The starting design was an 87-residue minibinder directed against an ASCH domain-containing protein from Alphaproteobacteria.

Target sequence: MSASLIYDLAPIGSIVAWSDSTSRPPERHKKKLSAWKTRNSQGRLLRKHGERTTGSYVAKPDFTIHEGDIGSNGTIVIRVHRTFGIDSDLIFKVLERPPLGSVRIFDRAGEYAELVHLAENREAAEAWLKQHGYPNAVLEDVTADEIAAAVVNGRAA

Starting binder sequence: MKFKFSKKFAEELAEVLKGLGFEVEISYSDKPRYSPDKPPGILTLYQNDDGNILIYLHGKDPYSVAVKSIDEQEIIDALEEFLEKLQ

Structure prediction before any mutation:
């Protein structure tokens, strides 16, 4: 799939993979392998932004994926996010969609919201929020209607 | 021990990165997305397709250090070394 199709069709909370279609370098080539992994990895889709104008610059639509976390001695937790414009030359694949009955937890309402967790149900979402500091969190259910709409769009396109 | 991120901390990190040859800018983020008492970790790396990396430092006064690099691991290695020296 193109980046544009991910932006248009992939639900927030999907697991999305990206690739530049090049071969994985050998493990002994640590620097090459690290650079290759930035163009060949996967993560959870957190956010989509539409076209925006800032002064004379027009920012293209983009989307952001949480690739993972990096920890050191338990006190250093580095969260890793990647942002792709819809004109990215990478190839994308939706590995998983958010399951029916799961609950999206956003850090705030509105167009700047980011998904911070995908809970298996509302009970799990409420429990998760008690353990994490998101005072403006917004919950959003993954519904049967949303799933049904995605199937029709995939067939009718 | 816990790290306390401040403007001075962001400036020190920026000087280390500049010393390594990176182009670096500092900016202030005016709204934390989280409760200041329960940040979701120490920092977040945002990497764009064009090789821009934003180091978003979590805290009461969230500061960002923008750096240009195509190798995220090089930045991560520098960050880990810098943070360990502050313990």
């Amino acid at each position: 799939m193109s980046a544009s199709l991910i932006y248009d069709l992939a639900p927030i909370g999907s697991i999305v993979a990206w690739s530049d279609s090049t071969s994985r370098p050998p493990e002994r080539h640590k620097k090459k392998l690290s650079a290759w992994k930035t163009r060949n990895s996967q993560g959870r889709l957190l956010r989509k932004h539409g076209e925006r104008t800032t002064g004379s610059y027009v920012a293209k639509p983009d989307f952001t994926i949480h690739e993972g976390d990096i920890g050191s001695n338990g006190t250093i937790v580095i969260r890793v996010h990647r942002t792709f414009g819809i004109d990215s030359d990478l190839i994308f694949k939706v590995l998983e969609r958010p399951p029916l009955g799961s609950v999206r937890i956003f850090d705030r309402a509105g167009e700047y919201a980011e998904l911070v967790h995908l809970a298996e149900n509302r009970e799990a979402a409420e429990a998760w929020l008690k353990q994490h500091g998101y005072p403006n969190a917004v919950l959003e259910d993954v519904t049967a209607d949303e799933i049904a709409a995605a199937v029709v769009n995939g067939r009718a396109a | 021990m816990k790290f306390k991120f401040s403007k001075k901390f962001a400036e020190e990190l920026a000087e280390v990165l500049k010393g390594l040859g990176f182009e670096v800018e500092i900016s202030y983020s005016d709204k934390p997305r989280y409760s200041p008492d329960k940040p979701p970790g120490i920092l977040t790396l945002y990497q764009n397709d064009d090789g821009n990396i934003l180091i978003y430092l979590h805290g009461k006064d969230p500061y960002s250090v923008a750096v240009k690099s195509i190798d995220e691991q090089e930045i991560i290695d520098a960050l880990e070394e810098f943070l360990e020296k502050l313990q």

All structures and binding effects described here were computed, and none was measured.

The binder's second strand lay alongside a target strand, with L43, L45 and Q47 making backbone hydrogen bonds to target R79, H81 and T83. The preceding binder loop reached target D107, R108, G133 and Y134. On the binder's second helix, Q73 met target S34 and I76 met target I70, while E72 formed a salt bridge with target R82 but also lay near the like charge of target E67.

## Round 1: D37→N

With D37→N introduced, binding was predicted to weaken. The loop aspartate had no steady target contact, and the neutral asparagine only grazed target D107, R108, N136 and their neighbors. The binder shifted, gaining a salt bridge from K38 to target E114 but losing the one from R33 to target D107. The starting design was kept.

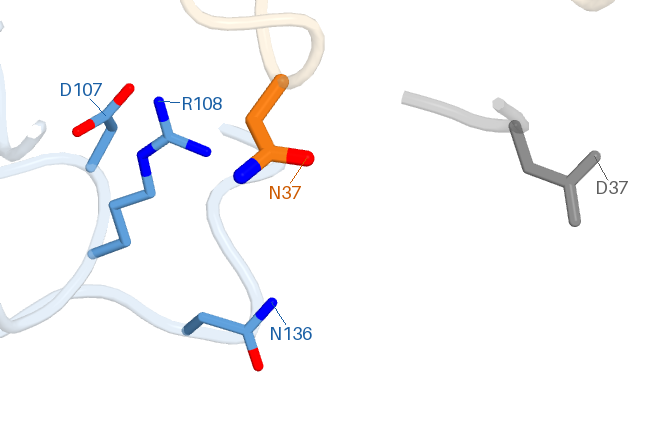
D37→N near target D107, R108 and N136, with the old binder laid onto the new pose; old side chains are gray, new ones orange and target residues blue. Only one of the repeated predictions is pictured each time, with dashes for its possible hydrogen bonds; only those that persist from model to model count as bonds in the text.

## Round 2: L45→K + E84→D

For L45→K + E84→D, the computed verdict was strongly unfavorable, and the variant could not be placed reliably. Binder L45 had rested against target I78 in the middle of the paired strand, whereas helix residue E84 had no steady contact. A charge beside that isoleucine was the likelier problem, although the mutations were not separated.

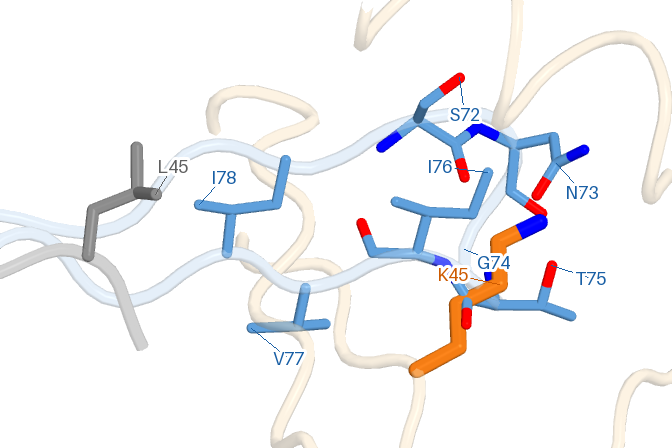
L45→K, with the variant laid onto the earlier pose and target S72 through I78 drawn.

## Round 3: P40→D + Q47→K

Predicted affinity after P40→D + Q47→K stood about level with that of the starting design, which was retained. The loop aspartate lost the proline's contact with target R79. The lysine merely brushed target T83, giving up the glutamine's hydrogen bonds to target H81, R82 and T83. The binder moved and its I42 reached target R79, but the contacts did not explain why the losses cost so little.

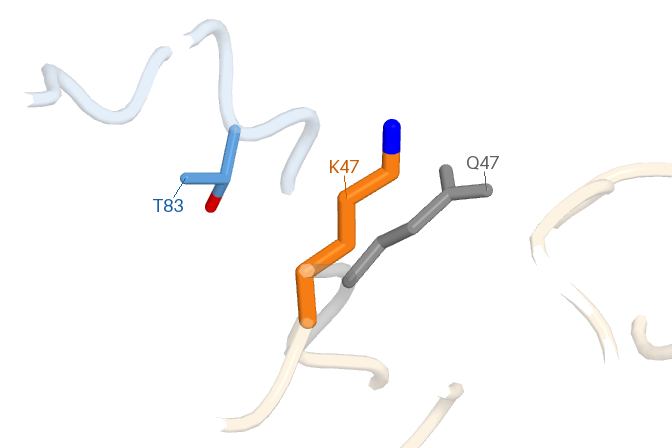
Q47→K beside target T83, with the old binder laid onto the new pose.

## Round 4: T44→W + D71→E + Q73→L

Modelled binding after T44→W + D71→E + Q73→L was stronger, making this the best design so far. On the strand, tryptophan kept the threonine's contacts with target R79 and H81, offering a broad ring of the kind that suits arginine and histidine. Loop position 71 lost a faint contact with target K31, and L73 touched target S34 more lightly than glutamine had. The binder also resettled, bringing Y46 against target T64 and E114. Credit could not be divided among the three mutations.

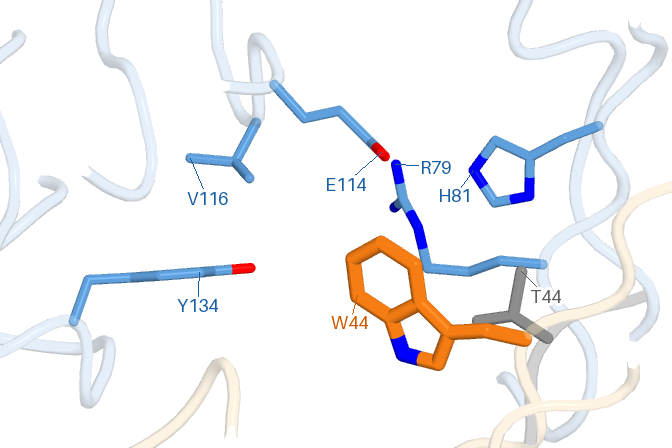
T44→W with target R79, H81, E114, V116 and Y134.

## Round 5: R33→K + Y46→F + E72→A

When R33→K + Y46→F + E72→A was introduced, predicted binding weakened sharply and no dependable complex emerged. Binder R33 and E72 had by now only marginal contacts, with target R108 and R82 respectively. Y46, however, had lain against target T64, H81 and E114 and hydrogen-bonded to that glutamate. Phenylalanine lacks the hydroxyl for such a bond, a plausible but unisolated cause.

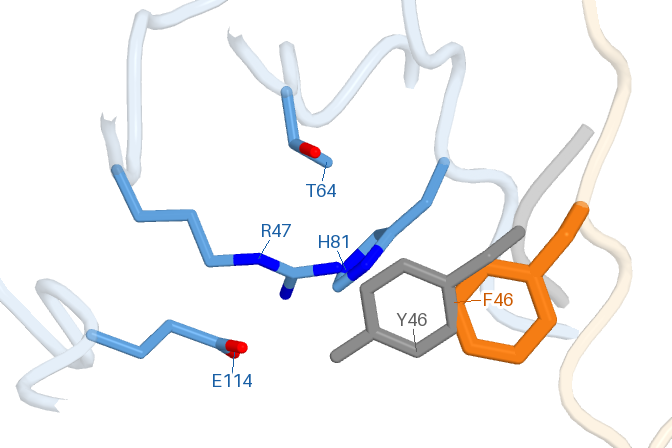
Y46→F among target R47, T64, H81 and E114.

## Round 6: D37→N + E72→K

The predicted verdict on D37→N + E72→K was favorable, and both were carried forward. Binder position 37, previously without steady contact, made a backbone hydrogen bond to target G133. K72 exchanged a faint contact with target R82 for a salt bridge to target E67 and contact with target V80, while binder D49 now paired with target R82. Since D37→N alone had fared worse in round 1, the charge reversal was the more likely contributor, though the surrounding design had also changed.

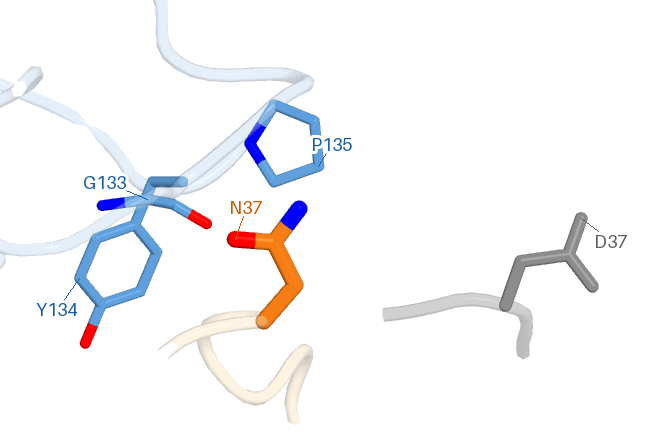
D37→N near target G133, Y134 and P135, with the old binder laid onto the new pose.

## Round 7: K31→R

Computed affinity after K31→R fell below that of the best design so far. The loop lysine had lain against target Y112 and hydrogen-bonded to it, whereas arginine found no steady partner. The charge was unchanged, so the shape of the side chain probably mattered.

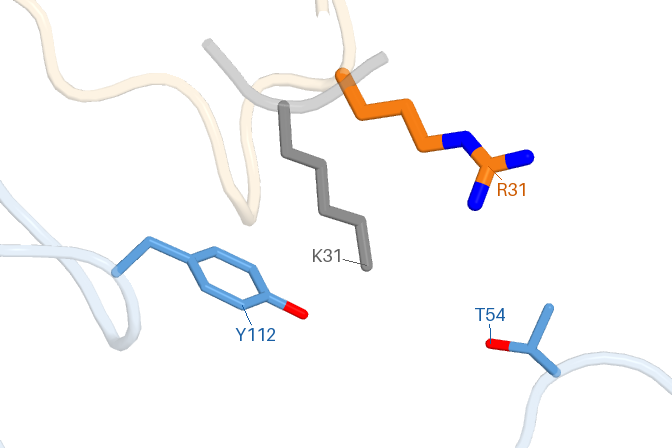
K31→R with target T54 and Y112.

## Round 8: L73→Q

Binding after L73→Q was predicted to be much weaker, with no trustworthy placement. The leucine had sat against target S34, and this reversal showed that the design now depended on it. Nonpolar contact or better helix stability might have been responsible. The need was not absolute, since the starting design had docked with glutamine here.

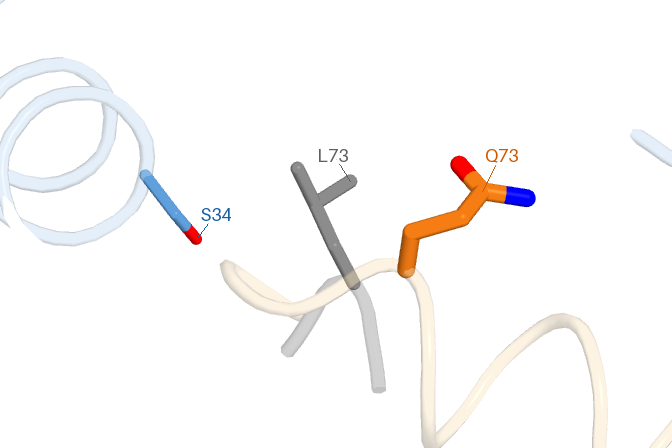
L73→Q beside target S34, with the variant laid onto the earlier pose.

## Round 9: F5→L + E71→S + I76→L

Introducing F5→L + E71→S + I76→L greatly weakened predicted binding. Shortening binder F5 removed its contact with target I76, and S71 gained only a glancing contact with target S34. On the helix, L76 kept the isoleucine's contact with target I70 and added target V80. Loss of the aromatic ring may have outweighed these gains, but no mutation was tested alone.

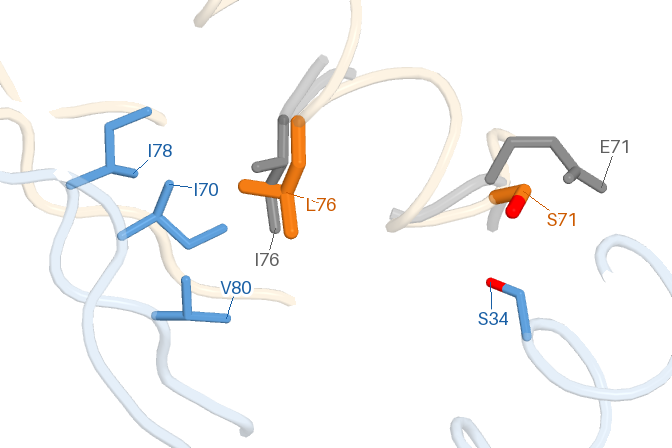
I76→L + E71→S with target S34, I70, I78 and V80.

## Round 10: Y34→M + L45→T

For Y34→M + L45→T, the modelled verdict was strongly unfavorable, and the binder's position became uncertain. Loop residue Y34 had only skimmed target D107, R108, Y134 and N136, but L45 had covered target I78 and V80. Threonine suits strands, yet is shorter and more polar. As in round 2, losing the leucine was a reasonable suspect.

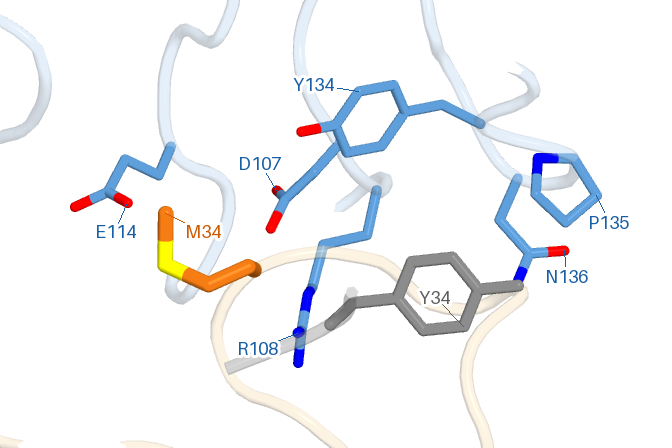
Y34→M near target D107, R108, Y134 and N136, with the variant laid onto the earlier pose.

## Round 11: K38→R + G41→D

Expected affinity after K38→R + G41→D stood far below that of the best design so far, with no credible docking. Binder K38 had hydrogen-bonded to the backbone of target K130 and touched target H132 and G133. G41 had made backbone bonds to target T75 and V77. Aspartate may have disfavored a loop shape open to glycine, though the bulkier arginine could also have interfered.

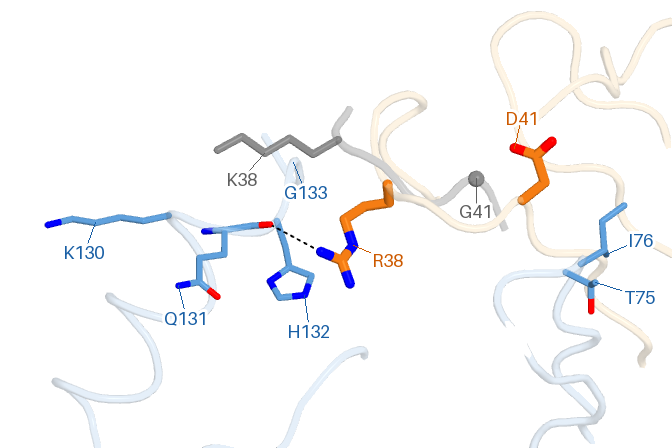
K38→R + G41→D with target T75, I76 and K130 through G133.

## Round 12: P32→Y + Q47→L

Computed binding after P32→Y + Q47→L was weaker. The tyrosine lost the hydrogen bond between the binder's loop backbone and target R108. L47 preserved the backbone bonds to target H81 and T83 and the contact with target R82. Elsewhere, the salt bridges from binder D49 to target R82 and binder K72 to target E67 disappeared, so the cost may have been partly indirect.

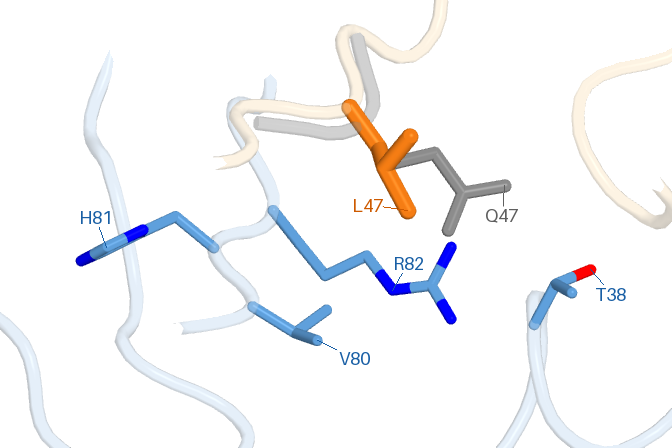
Q47→L with target T38, V80, H81 and R82.

## Round 13: F9→V

With F9→V introduced, binding was predicted to improve, and this became the best design so far. Neither residue at this first-helix position made steady contact with the target. However, binder P39 gained contact with target G133, and binder I42 with target V77. The smaller side chain may have altered the binder's internal packing and let the loop settle closer.

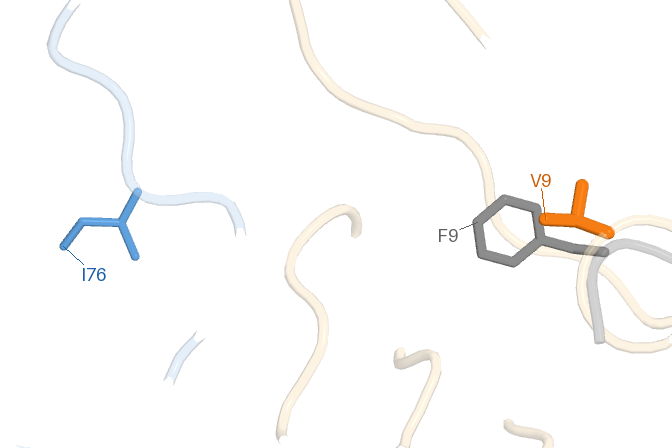
F9→V with target I76.

## Round 14: P39→E + I42→Y + I76→V

The computed verdict on P39→E + I42→Y + I76→V was unfavorable. In the loop, E39 kept contact with target Y134, adding a backbone hydrogen bond, and traded target G133 for H132. Y42 still met target I76 and V77 but exchanged target I78 for R79. Binder V76 still reached target I70. Reduced nonpolar coverage or the loss of proline's rigidity could have explained the decline.

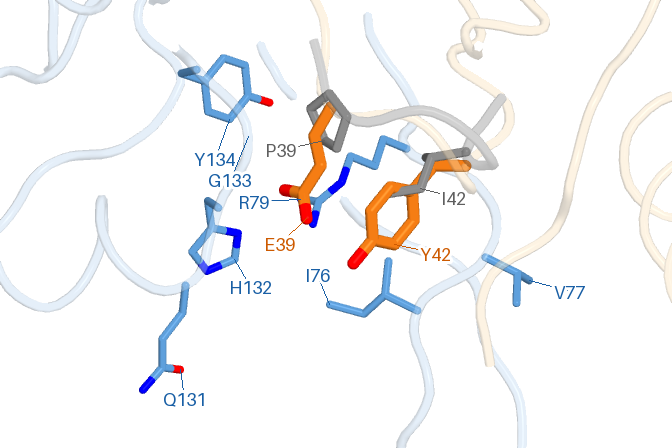
I42→Y + P39→E with target I76, V77, R79 and Q131 through Y134.

## Round 15: L45→R + L83→F

Predicted affinity after L45→R + L83→F dropped far below that of the best design so far, and no reliable complex formed. Binder L45 had made backbone bonds to target R79 and H81, while helix residue L83 had rested on target V77 and I78. Arginine brought charge to a nonpolar region, and phenylalanine added bulk. Either could have disrupted the fit.

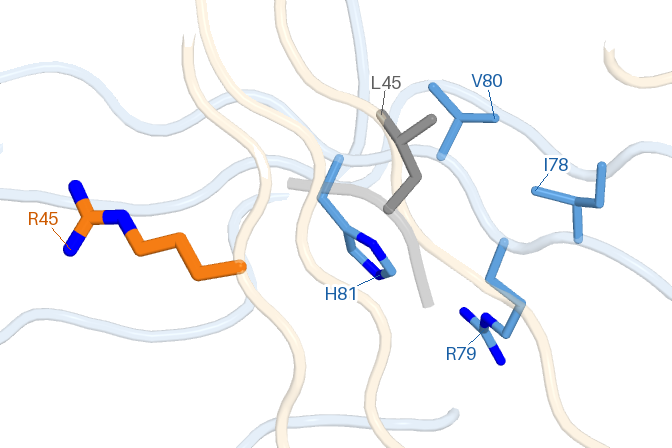
L45→R beside target I78 through H81, with the variant laid onto the earlier pose.

## Round 16: L43→F

Modelled binding after L43→F was much weaker. Phenylalanine retained the backbone bonds to target V77 and R79 and the contact with target I78. Binder I42 lost its contact with target I78, while K72 gained one with target V80. Crowding by the ring was possible, but these small changes did not explain so large a decline.

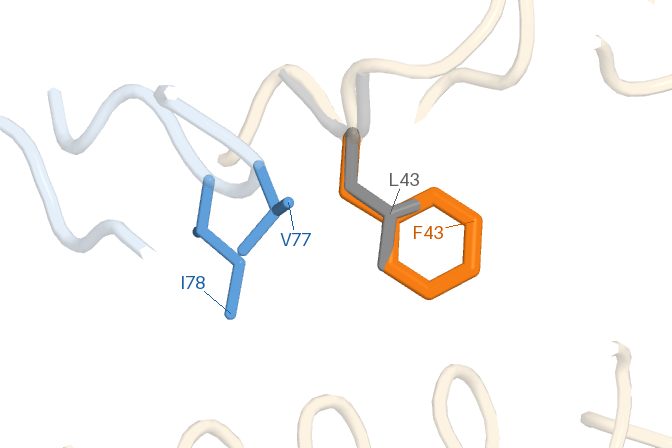
L43→F against target V77 and I78.

## Round 17: N37→D + L43→F + E80→R

When N37→D + L43→F + E80→R was introduced, predicted binding again weakened greatly. D37 kept the hydrogen bond to target N136 but lost contact with target R108. F43 retained the leucine's contacts, and helix residue R80 only grazed target I70 and I78, where glutamate had rested on target I70. L43→F had been very costly alone, so the other two mutations could not be judged.

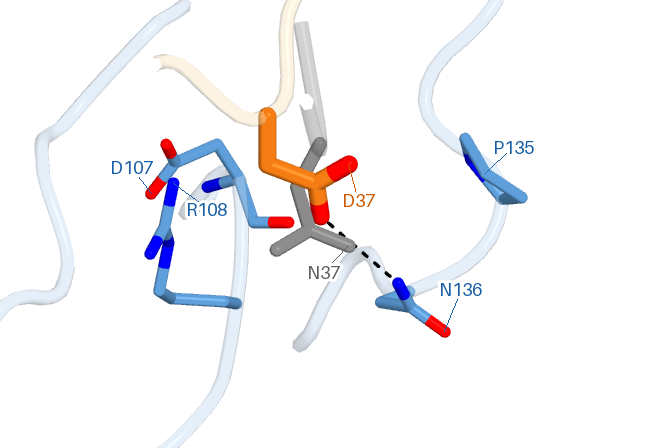
N37→D with target D107, R108, P135 and N136.

## Round 18: S69→A

For S69→A, the predicted verdict was strongly unfavorable, and the binder could not be positioned with confidence. The loop serine had no steady target contact, so the interface offered no explanation. Its hydroxyl may have supported the binder's own structure.

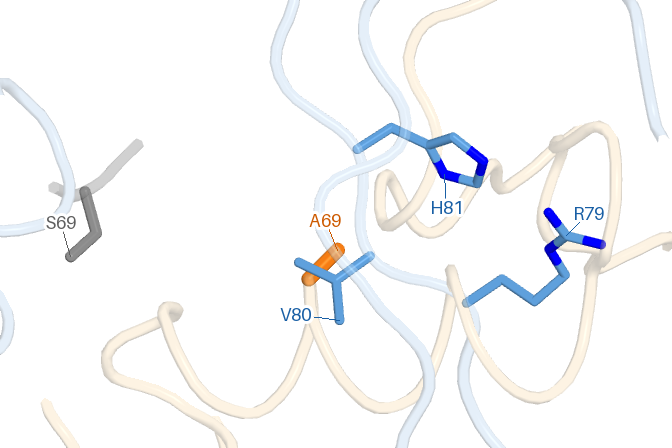
S69→A with target R79, V80 and H81, the variant laid onto the earlier pose.

## What the target wants from a binder

The best design overall came from round 13 and carried F9→V + D37→N + T44→W + D71→E + E72→K + Q73→L. Its predicted binding was far better than the starting design's, and its interface was modelled with confidence.

Final binder sequence: MKFKFSKKVAEELAEVLKGLGFEVEISYSDKPRYSPNKPPGILWLYQNDDGNILIYLHGKDPYSVAVKSIEKLEIIDALEEFLEKLQ

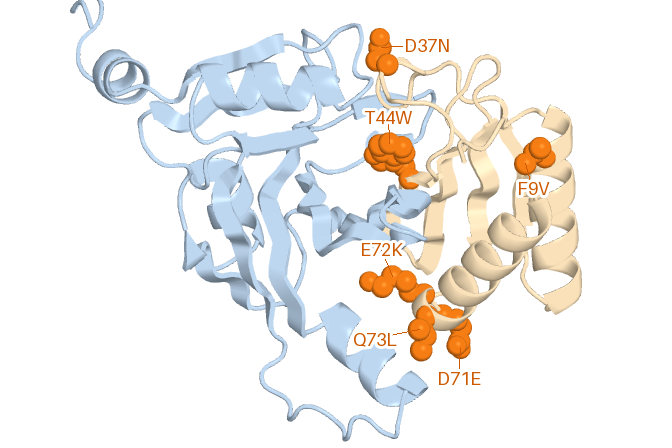
The final complex, with the target pale blue, the binder pale orange and the side chains that differ from the start shown as orange spheres.

The predictions favored a binder strand, residues 43 to 47, paired through its backbone with target V77, R79, H81 and T83. Leucine was preferred at binder position 43, and apparently at 45, although every replacement there came with another mutation. On the strand's other face, W44 lay against target R79 and H81, and Y46 hydrogen-bonded to target E114.

Around the strand, the favored design covered target I70, V77 and I78 with aliphatic side chains at binder positions 42, 76, 79 and 83, and set L73 against target S34. It matched charges by pairing binder K72 with target E67, D49 with target R82, and K38 with target D107 and E114. Away from the contact surface, the predictions preferred valine to phenylalanine at binder position 9 and serine to alanine at 69.

Within this binder, the predictions argued against phenylalanine at 43, glutamine at 73 and arginine at 31. More tentatively, they discouraged charged or polar side chains at 45, removal of the Y46 hydroxyl and replacement of G41.